Side-chain choices in an antibody Fv against holo-[acyl-carrier-protein] synthase

The target is holo-[acyl-carrier-protein] synthase from Streptococcus pyogenes.

Target sequence: MIVGHGIDLQEISAIEKVYQRNPRFAQKILTEQELAIFESFPYKRRLSYLAGRWSGKEAFAKAIGTGIGRLTFQDIEILNDVRGCPILTKSPFKGNSFISISHSGNYVQASVILEDKK

Starting Fv, with the heavy chain (HC) and light chain (LC) each numbered sequentially: VH: QVQLVQSGAEVKKPGASVKVSCKASGYTFTDGPIHWVRQAPGQGLEWMGRIFPGSAYTKYAPRLQDRVTMTRDTSTSTVYMELSSLRSEDTAVYYCARVEPDEITEVLSIAYWGQGTTVTVSS VL: DVVMTQSPLSLPVTLGQPASISCKSSQSLQGYKFIYLLNWFQQRPGQSPRRLIYKASTRASGVPDRFSGSGSGTDFTLKISRVEAEDVGVYYCMQSLYAPYTFGQGTRLEIK

The predicted pose of the binder on its target:
């Protein structure tokens, strides 16, 4: 049974402005594993990655229905599976989680669906 | 083509320091970490630490953290590994190595190695 | 630290025959679902190490398809389907899940 759905849309240029004002912003959003991957990319791809992970974590918070409030971005981790698809590898939700992230120009969008296991 | 070219062999006395350089070419220097790994004669490989040349952020193996310093110079695309208070057991070949993300999973792995720098510590 | 144990440490092989090298870790190398942070390197005599396999089973670019990796959890295997003269050298497994990253002792492959 689907118990939550969240979607989030972000401007990459808006993320860039926040990142340029405070480079430690990426460290607040990204887990240690995500940050290592982020730092391995060329600059433009770093921004796209950061925006996608932020969008995915926001979409997750919307799907749970609590917003980011009491959750930190560090409680949520999104990595790629063997097919290159994003998956939630760390989250407080005990059921099944599904995520999709799409990029187009200056925008990134994420969708999260939460499903009870039983 | 990615190349990592290291400085030449060094002979040092116990208690001295050594600084090994690793010049990167064939890619954007600030994209991804450089690791340092050493190999004592007739022994296996030991990870020493890593540096992200873009941020200068470092992580060292706990066994070496009090003696190792990794730095970089972005104007010359060069990383440095300095090991202080040298002992005879620090005699080894020292390698720098570049890490790359997998195109599909983004998992990081060591993809390219420098030619190695022999450091000999003897009285 | 994660202990990596290779066997055998010495592997004499007849040209054209298969070879198999085992690597065991003191704890699971599963980073996340179906991703194992286990790497294989080849070091030919007098040369730097060369990446062969990463993520336990993904062959690096330019590595011949006679090399294959398998395994999960704590038990991993490198196989060479038909050993060639150029395969002489020392083979190392390495875990890259927990810092400090650690290597196996090495397996010396020699032609009989």
């Amino acid at each position: 049974m689907i118990v939550g759905h969240g979607i989030d849309l972000q401007e990459i240029s808006a993320i860039e402005k926040v990142y340029q004002r405070n480079p430690r912003f990426a460290q607040k959003i990204l887990t240690e594993q995500e940050l290592a991957i982020f730092e391995s990319f060329p600059y433009k791809r770093r921004l796209s990655y950061l925006a996608g992970r932020w969008s995915g974590k926001e979409a997750f918070a919307k799907a749970i229905g609590t917003g980011i409030g009491r959750l930190t971005f560090q409680d949520i981790e999104i990595l790629n599976d063997v097919r290159g698809c994003p998956i939630l590898t760390k989250s407080p939700f005990k059921g099944n989680s599904f995520i999709s992230i799409s990029h187009s120009g200056n925008y990134v969008q994420a969708s999260v669906i939460l499903e009870d296991k039983k | 083509q990615v190349q990592l070219v290291q400085s030449g062999a060094e002979v040092k006395k116990p208690g001295a320091s050594v600084k090994v350089s690793c010049k990167a070419s064939g890619y954007t220097f600030t994209d991804g970490p450089i690791h340092w790994v050493r190999q004592a004669p007739g022994q296996g490989l030991e990870w020493m630490g890593r540096i992200f040349p873009g941020s200068a952020y470092t992580k060292y193996a706990p066994r070496l953290q009090d003696r190792v310093t990794m730095t970089r110079d972005t104007s010359t695309s060069t990383v440095y590994m300095e090991l202080s208070s040298l002992r005879s057991e620090d005699t080894a070949v020292y390698y720098c190595a570049r890490v790359e993300p997998d195109e599909i999973t983004e998992v990081l792995s060591i993809a390219y190695w420098g030619q190695g720098t022999t450091v000999t510590v003897s009285s | 630290d994660v202990v990596m144990t290779q066997s055998p440490l010495s592997l004499p092989v007849t040209l054209g025959q298969p070879a198999s090298i085992s690597c065991k870790s003191s704890q699971s190398l599963q980073g996340y679902k179906f991703i194992y942070l286990l790497n294989w390197f080849q070091q030919r005599p007098g040369q730097s190490p060369r990446r062969l396999i990463y993520k336990a089973s993904t062959r690096a670019s330019g590595v011949p398809d006679r090399f294959s990796g398998s395994g999960s959890g704590t038990d991993f295997t490198l196989k060479i389907s038909r050993v060639e003269a150029e395969d002489v050298g020392v083979y190392y497994c390495m875990q890259s899940l927990y810092a400090p990253y650690t290597f196996g002792q090495g397996t010396r492959l020699e032609i009989k």

Every structure here, and every verdict on whether a mutation helps, hurts or leaves binding alone, comes from calculation rather than measurement.

The first mutant is HC D31V, in CDR-H1. In the starting Fv, which is the initial template, this aspartate lies against target Pro42 and forms a salt bridge with target Arg46. The mutation is predicted to be tolerated, with no clear gain, so the template stays. Valine covers target Ser40, Phe41 and Pro42, and that extra packing may offset the lost charge pair.

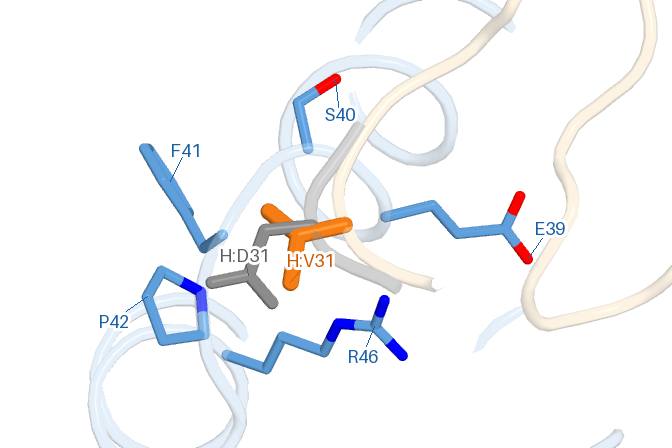
HC D31V beside target Glu39, Ser40, Phe41, Pro42 and Arg46, with the old side chain gray, the new one orange and target residues blue. Here and below, any dashes link polar atoms that lie close in one sampled model; the discussion ignores those that don't recur across predictions.

Next, HC T30W is combined with HC F52H. The CDR-H1 threonine makes a backbone hydrogen bond to target Arg46, and the CDR-H2 phenylalanine rests on target Ala36 and Glu39, in a helix. The calculation strongly disfavors the pair. It yields no reliable bound structure, so crowding by tryptophan and poorer nonpolar packing by histidine are only guesses, and neither mutation can be blamed alone.

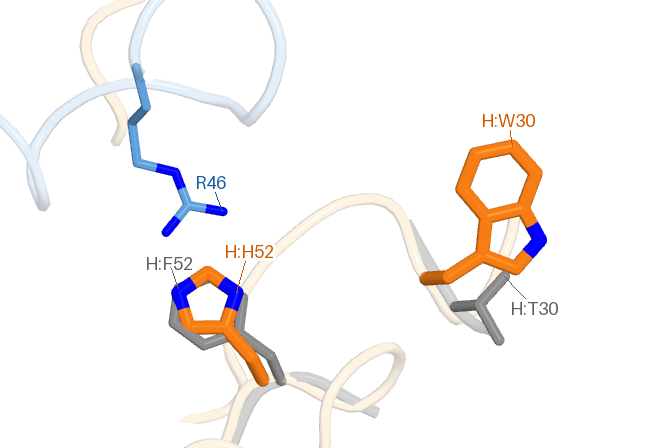
HC T30W and F52H with target Arg46, the template superimposed on the mutant's pose.

HC I104E changes a CDR-H3 residue that leans on target Arg83 and hydrogen-bonds through its backbone to target Asn80. This mutant is predicted to bind far worse, and its placement on the target is uncertain. Although an acid near arginine looks attractive, the isoleucine probably uses the nonpolar stem of that side chain, where a carboxylate would be costly to strip of water.

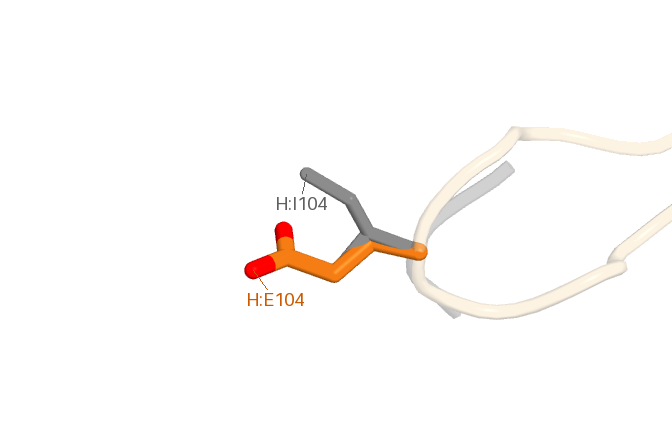
HC I104E, with the template superimposed on the mutant's pose.

In the same loop, HC E106F replaces a glutamate that touches target Ile37 and Phe41, pairs with target Arg45 and Arg53, and hydrogen-bonds to target Asn80. The swap is predicted to be severely damaging. No trustworthy complex emerges to show why, but the lost polar contacts, the bulk of a rigid ring, or both could be responsible.

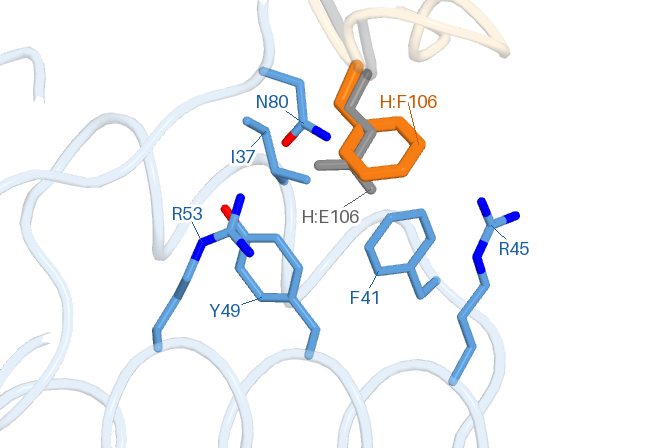
HC E106F among target Ile37, Phe41, Arg45, Tyr49, Arg53 and Asn80.

HC P101Y alters the CDR-H3 proline that sits on target Ser40 and Phe41. Predicted binding falls steeply, and the starting Fv remains the template. The model is too uncertain to read contacts from, though a tyrosine ring may simply be too large for the space.

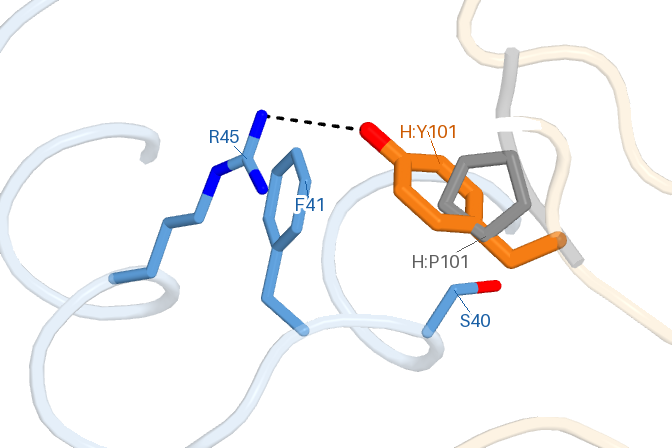
HC P101Y near target Ser40, Phe41 and Arg45.

A triple mutant brings together HC P33G, HC E106L and LC G31L. The CDR-H1 proline and CDR-L1 glycine have no consistent target contact, while the glutamate holds the salt bridges and hydrogen bond described above. The combination is favored by the calculation and becomes the template. HC Leu106 fits against target Ile37, Phe41 and Asn80, and LC Leu31 reaches target Leu79. HC Phe52 and Tyr57 also pick up target Leu35, with the tyrosine touching target Gln27 too. Broader hydrophobic contact is a likely reason, although the credit cannot be divided. The glutamate's salt bridges are dispensable in this setting, which suggests that phenylalanine's trouble there is at least partly shape.

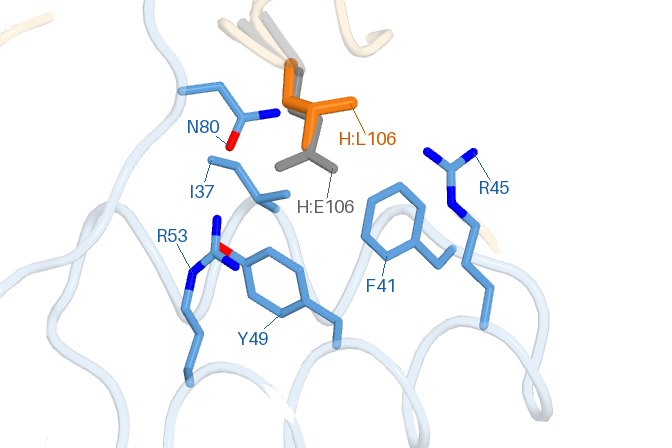
HC E106L among target Ile37, Phe41, Arg45, Tyr49, Arg53 and Asn80.

HC Y57L and LC F34G come next. The CDR-H2 tyrosine now lies on target Gln27 and Leu35, and the CDR-L1 phenylalanine has no stable partner on the target. Together they are predicted to be advantageous, and both are carried forward. HC Leu57 keeps only target Gln27, LC Gly34 just grazes target Val82, and the salt bridge from HC Lys59 to target Glu32 disappears. These contacts do not explain the gain; perhaps shedding two rings lets the loops settle more easily.

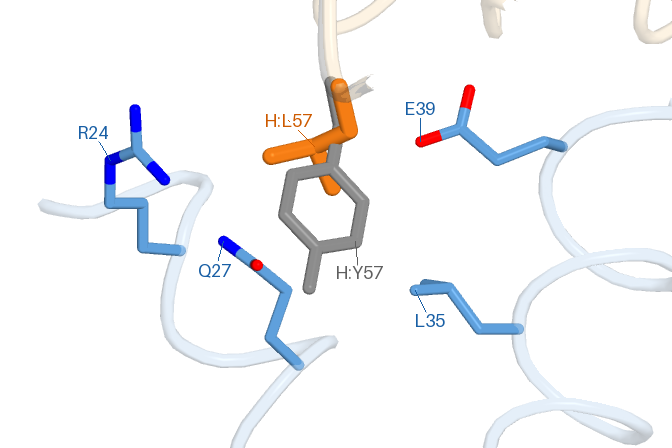
HC Y57L with target Arg24, Gln27, Leu35 and Glu39.

LC A99F enlarges a CDR-L3 alanine that makes no regular contact with the target. The calculation sees little difference, and the template is kept. The ring meets target Glu32, while a backbone hydrogen bond is gained (HC Ile104 to target Asn80) and another is lost (LC Leu97 to target Gln33). This looks like an even trade.

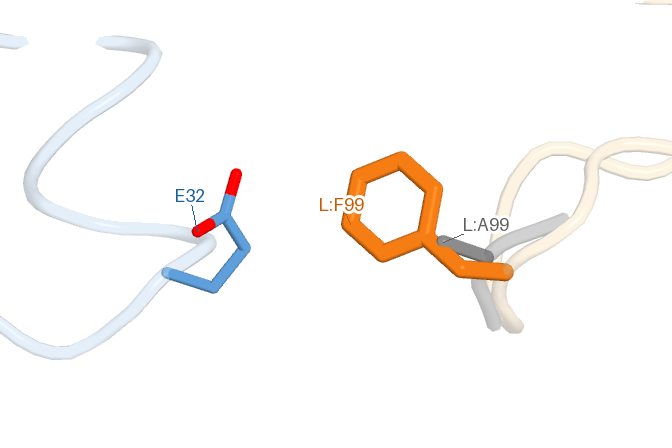
LC A99F beside target Glu32.

Another mutant carries HC T105W, HC L106W and LC I35R. The CDR-H3 threonine touches target Val82, the leucine sits among target Ile37, Phe41 and Asn80, and the CDR-L1 isoleucine covers target Asp81 and Val82. The set is heavily disfavored by the calculation. HC Trp106 still reaches target Ile37 and Phe41, but HC Trp105 and LC Arg35 only skim the old partners. Despite some new contacts elsewhere, HC Asp31 loses its salt bridge to target Arg46, and HC Pro101 and Ile104 lose their packing against target Ser40 and Arg83 respectively. Three larger side chains plausibly push the loops out of position.

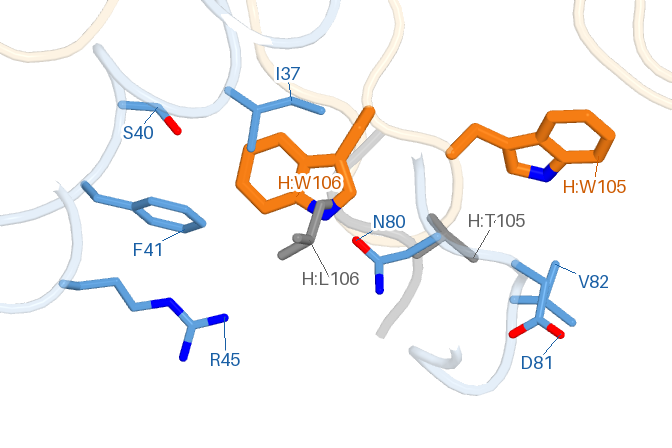
HC T105W and L106W with target Ile37, Ser40, Phe41, Arg45, Asn80, Asp81 and Val82.

HC P101I returns to the CDR-H3 proline, which in this template touches only target Ser40. The mutant is predicted to bind better and takes over as template. Isoleucine packs against target Phe41, HC Glu103 gains a salt bridge to target Arg45, and the HC Ile104 backbone bonds to target Asn80. An aliphatic side chain seems to fit where tyrosine, on an earlier template, does not, and removing proline's constraint may help the loop adjust.

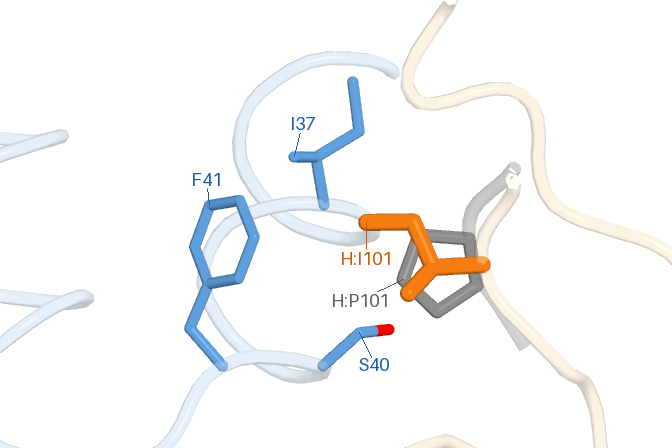
HC P101I next to target Ile37, Ser40 and Phe41.

HC L106Y and HC L108W change two CDR-H3 leucines, the first contacting target Ile37, Phe41 and Asn80 and the second target Ala36 and Ile37. The prediction is much worse binding, so both leucines stay. Tyrosine adds a hydrogen bond to target Arg45 and tryptophan one to target Gln33, but the links just gained by HC Glu103 and Ile104 vanish. The rings may distort the loop. Every mutant with an aromatic at HC 106 fares badly, though only phenylalanine is tested alone.

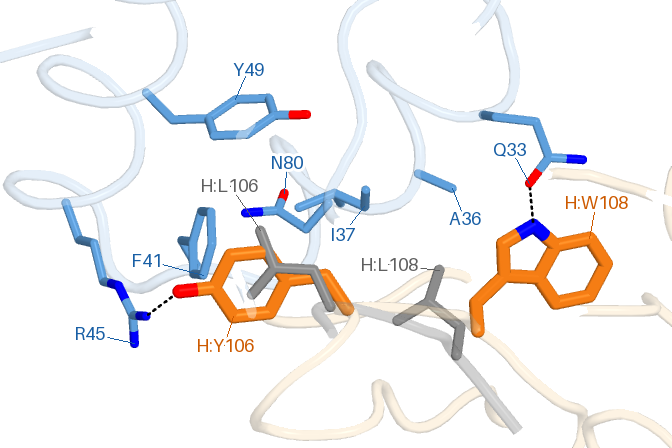
HC L106Y and L108W with target Gln33, Ala36, Ile37, Phe41, Arg45, Tyr49 and Asn80.

LC Y32A shortens a CDR-L1 tyrosine that spreads over target Leu79, Asn80, Asp81, Ile87 and Thr89 and hydrogen-bonds to the backbone of that asparagine. The calculation favors the mutation, and it joins the template. Alanine only brushes target Ile87 and Thr89, and nothing new appears elsewhere, so the contacts leave the result unexplained. Possibly the ring costs more in strain or desolvation than it repays.

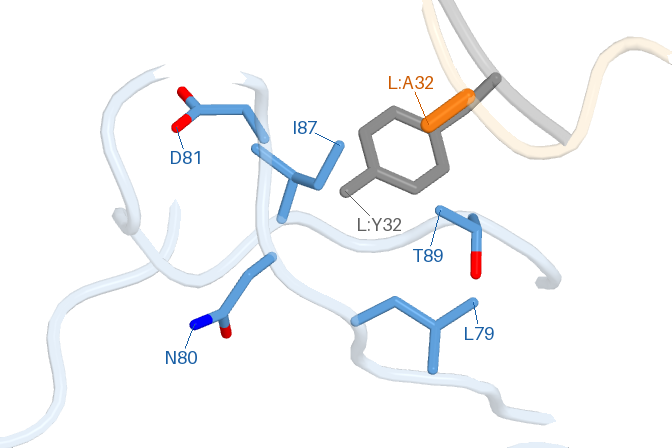
LC Y32A with target Leu79, Asn80, Asp81, Ile87 and Thr89.

HC I101M puts an unbranched side chain in place of the isoleucine on target Phe41. Predicted binding is about level, and isoleucine is retained. Methionine reaches the same ring, which probably explains the tolerance. The model does drop the contact of HC Asp31 with that ring, along with the salt bridges from HC Arg50 to target Glu32 and from HC Glu103 to target Arg45, so these may contribute little.

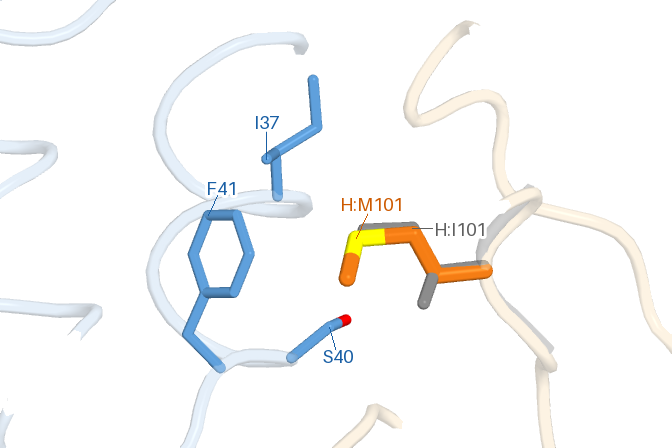
HC I101M next to target Ile37, Ser40 and Phe41.

LC Y101F removes the hydroxyl from a CDR-L3 tyrosine with no persistent target contact. It is computed to be roughly neutral and is not adopted. Phenylalanine likewise stays off the target, presumably why so little changes. Elsewhere, HC Ile101 gains target Ser40, while HC Asp31 loses target Phe41 and HC Arg50 loses target Glu32.

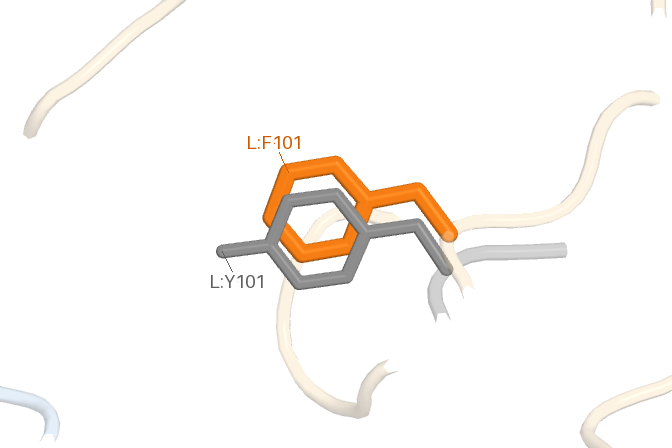
A close view of LC Y101F.

The best design of the series carries HC P33G, Y57L, P101I and E106L with LC G31L, Y32A and F34G. It is predicted to bind far better than the starting Fv, and its interface is modelled with confidence.

Its sequence: VH: QVQLVQSGAEVKKPGASVKVSCKASGYTFTDGGIHWVRQAPGQGLEWMGRIFPGSALTKYAPRLQDRVTMTRDTSTSTVYMELSSLRSEDTAVYYCARVEIDEITLVLSIAYWGQGTTVTVSS VL: DVVMTQSPLSLPVTLGQPASISCKSSQSLQLAKGIYLLNWFQQRPGQSPRRLIYKASTRASGVPDRFSGSGSGTDFTLKISRVEAEDVGVYYCMQSLYAPYTFGQGTRLEIK

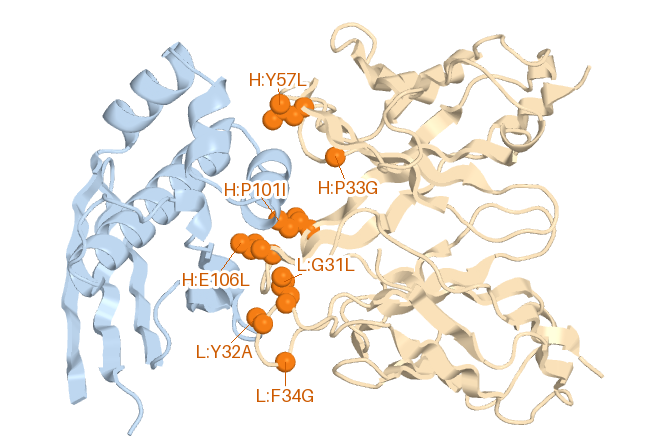
The whole final complex, with the target pale blue, the Fv pale orange and side chains that differ from the start as orange spheres.

For this target, the predictions favor a CDR-H3 that lays medium-sized aliphatic side chains over target Ala36, Ile37 and Phe41: isoleucine or methionine at HC 101, and leucine at HC 106 and 108. HC Phe52 and Leu57 extend that cover toward target Leu35 and Gln27. The target stretch from Leu79 to Arg83 takes similarly compact residues, namely HC Ile104 and Thr105 and LC Leu31 and Ile35, with small ones nearby at LC 32 and 34.

Polar contacts surround this packing. The favored model has backbone hydrogen bonds from HC Thr30, Gly32 and Ile104 to target Arg46, Glu39 and Asn80 respectively, and from LC Leu97 to target Gln33. Salt bridges look more negotiable, since several come and go without a predicted penalty.

The calculations argue against tyrosine at HC 101, aromatics at HC 106 and an acid at HC 104. Tryptophan at HC 30, 105 or 108, histidine at HC 52 and arginine at LC 35 are also suspect, though they appear only in combinations. Across these mutants, a modest side chain that fits is generally predicted to do better than a large one that touches more of the target.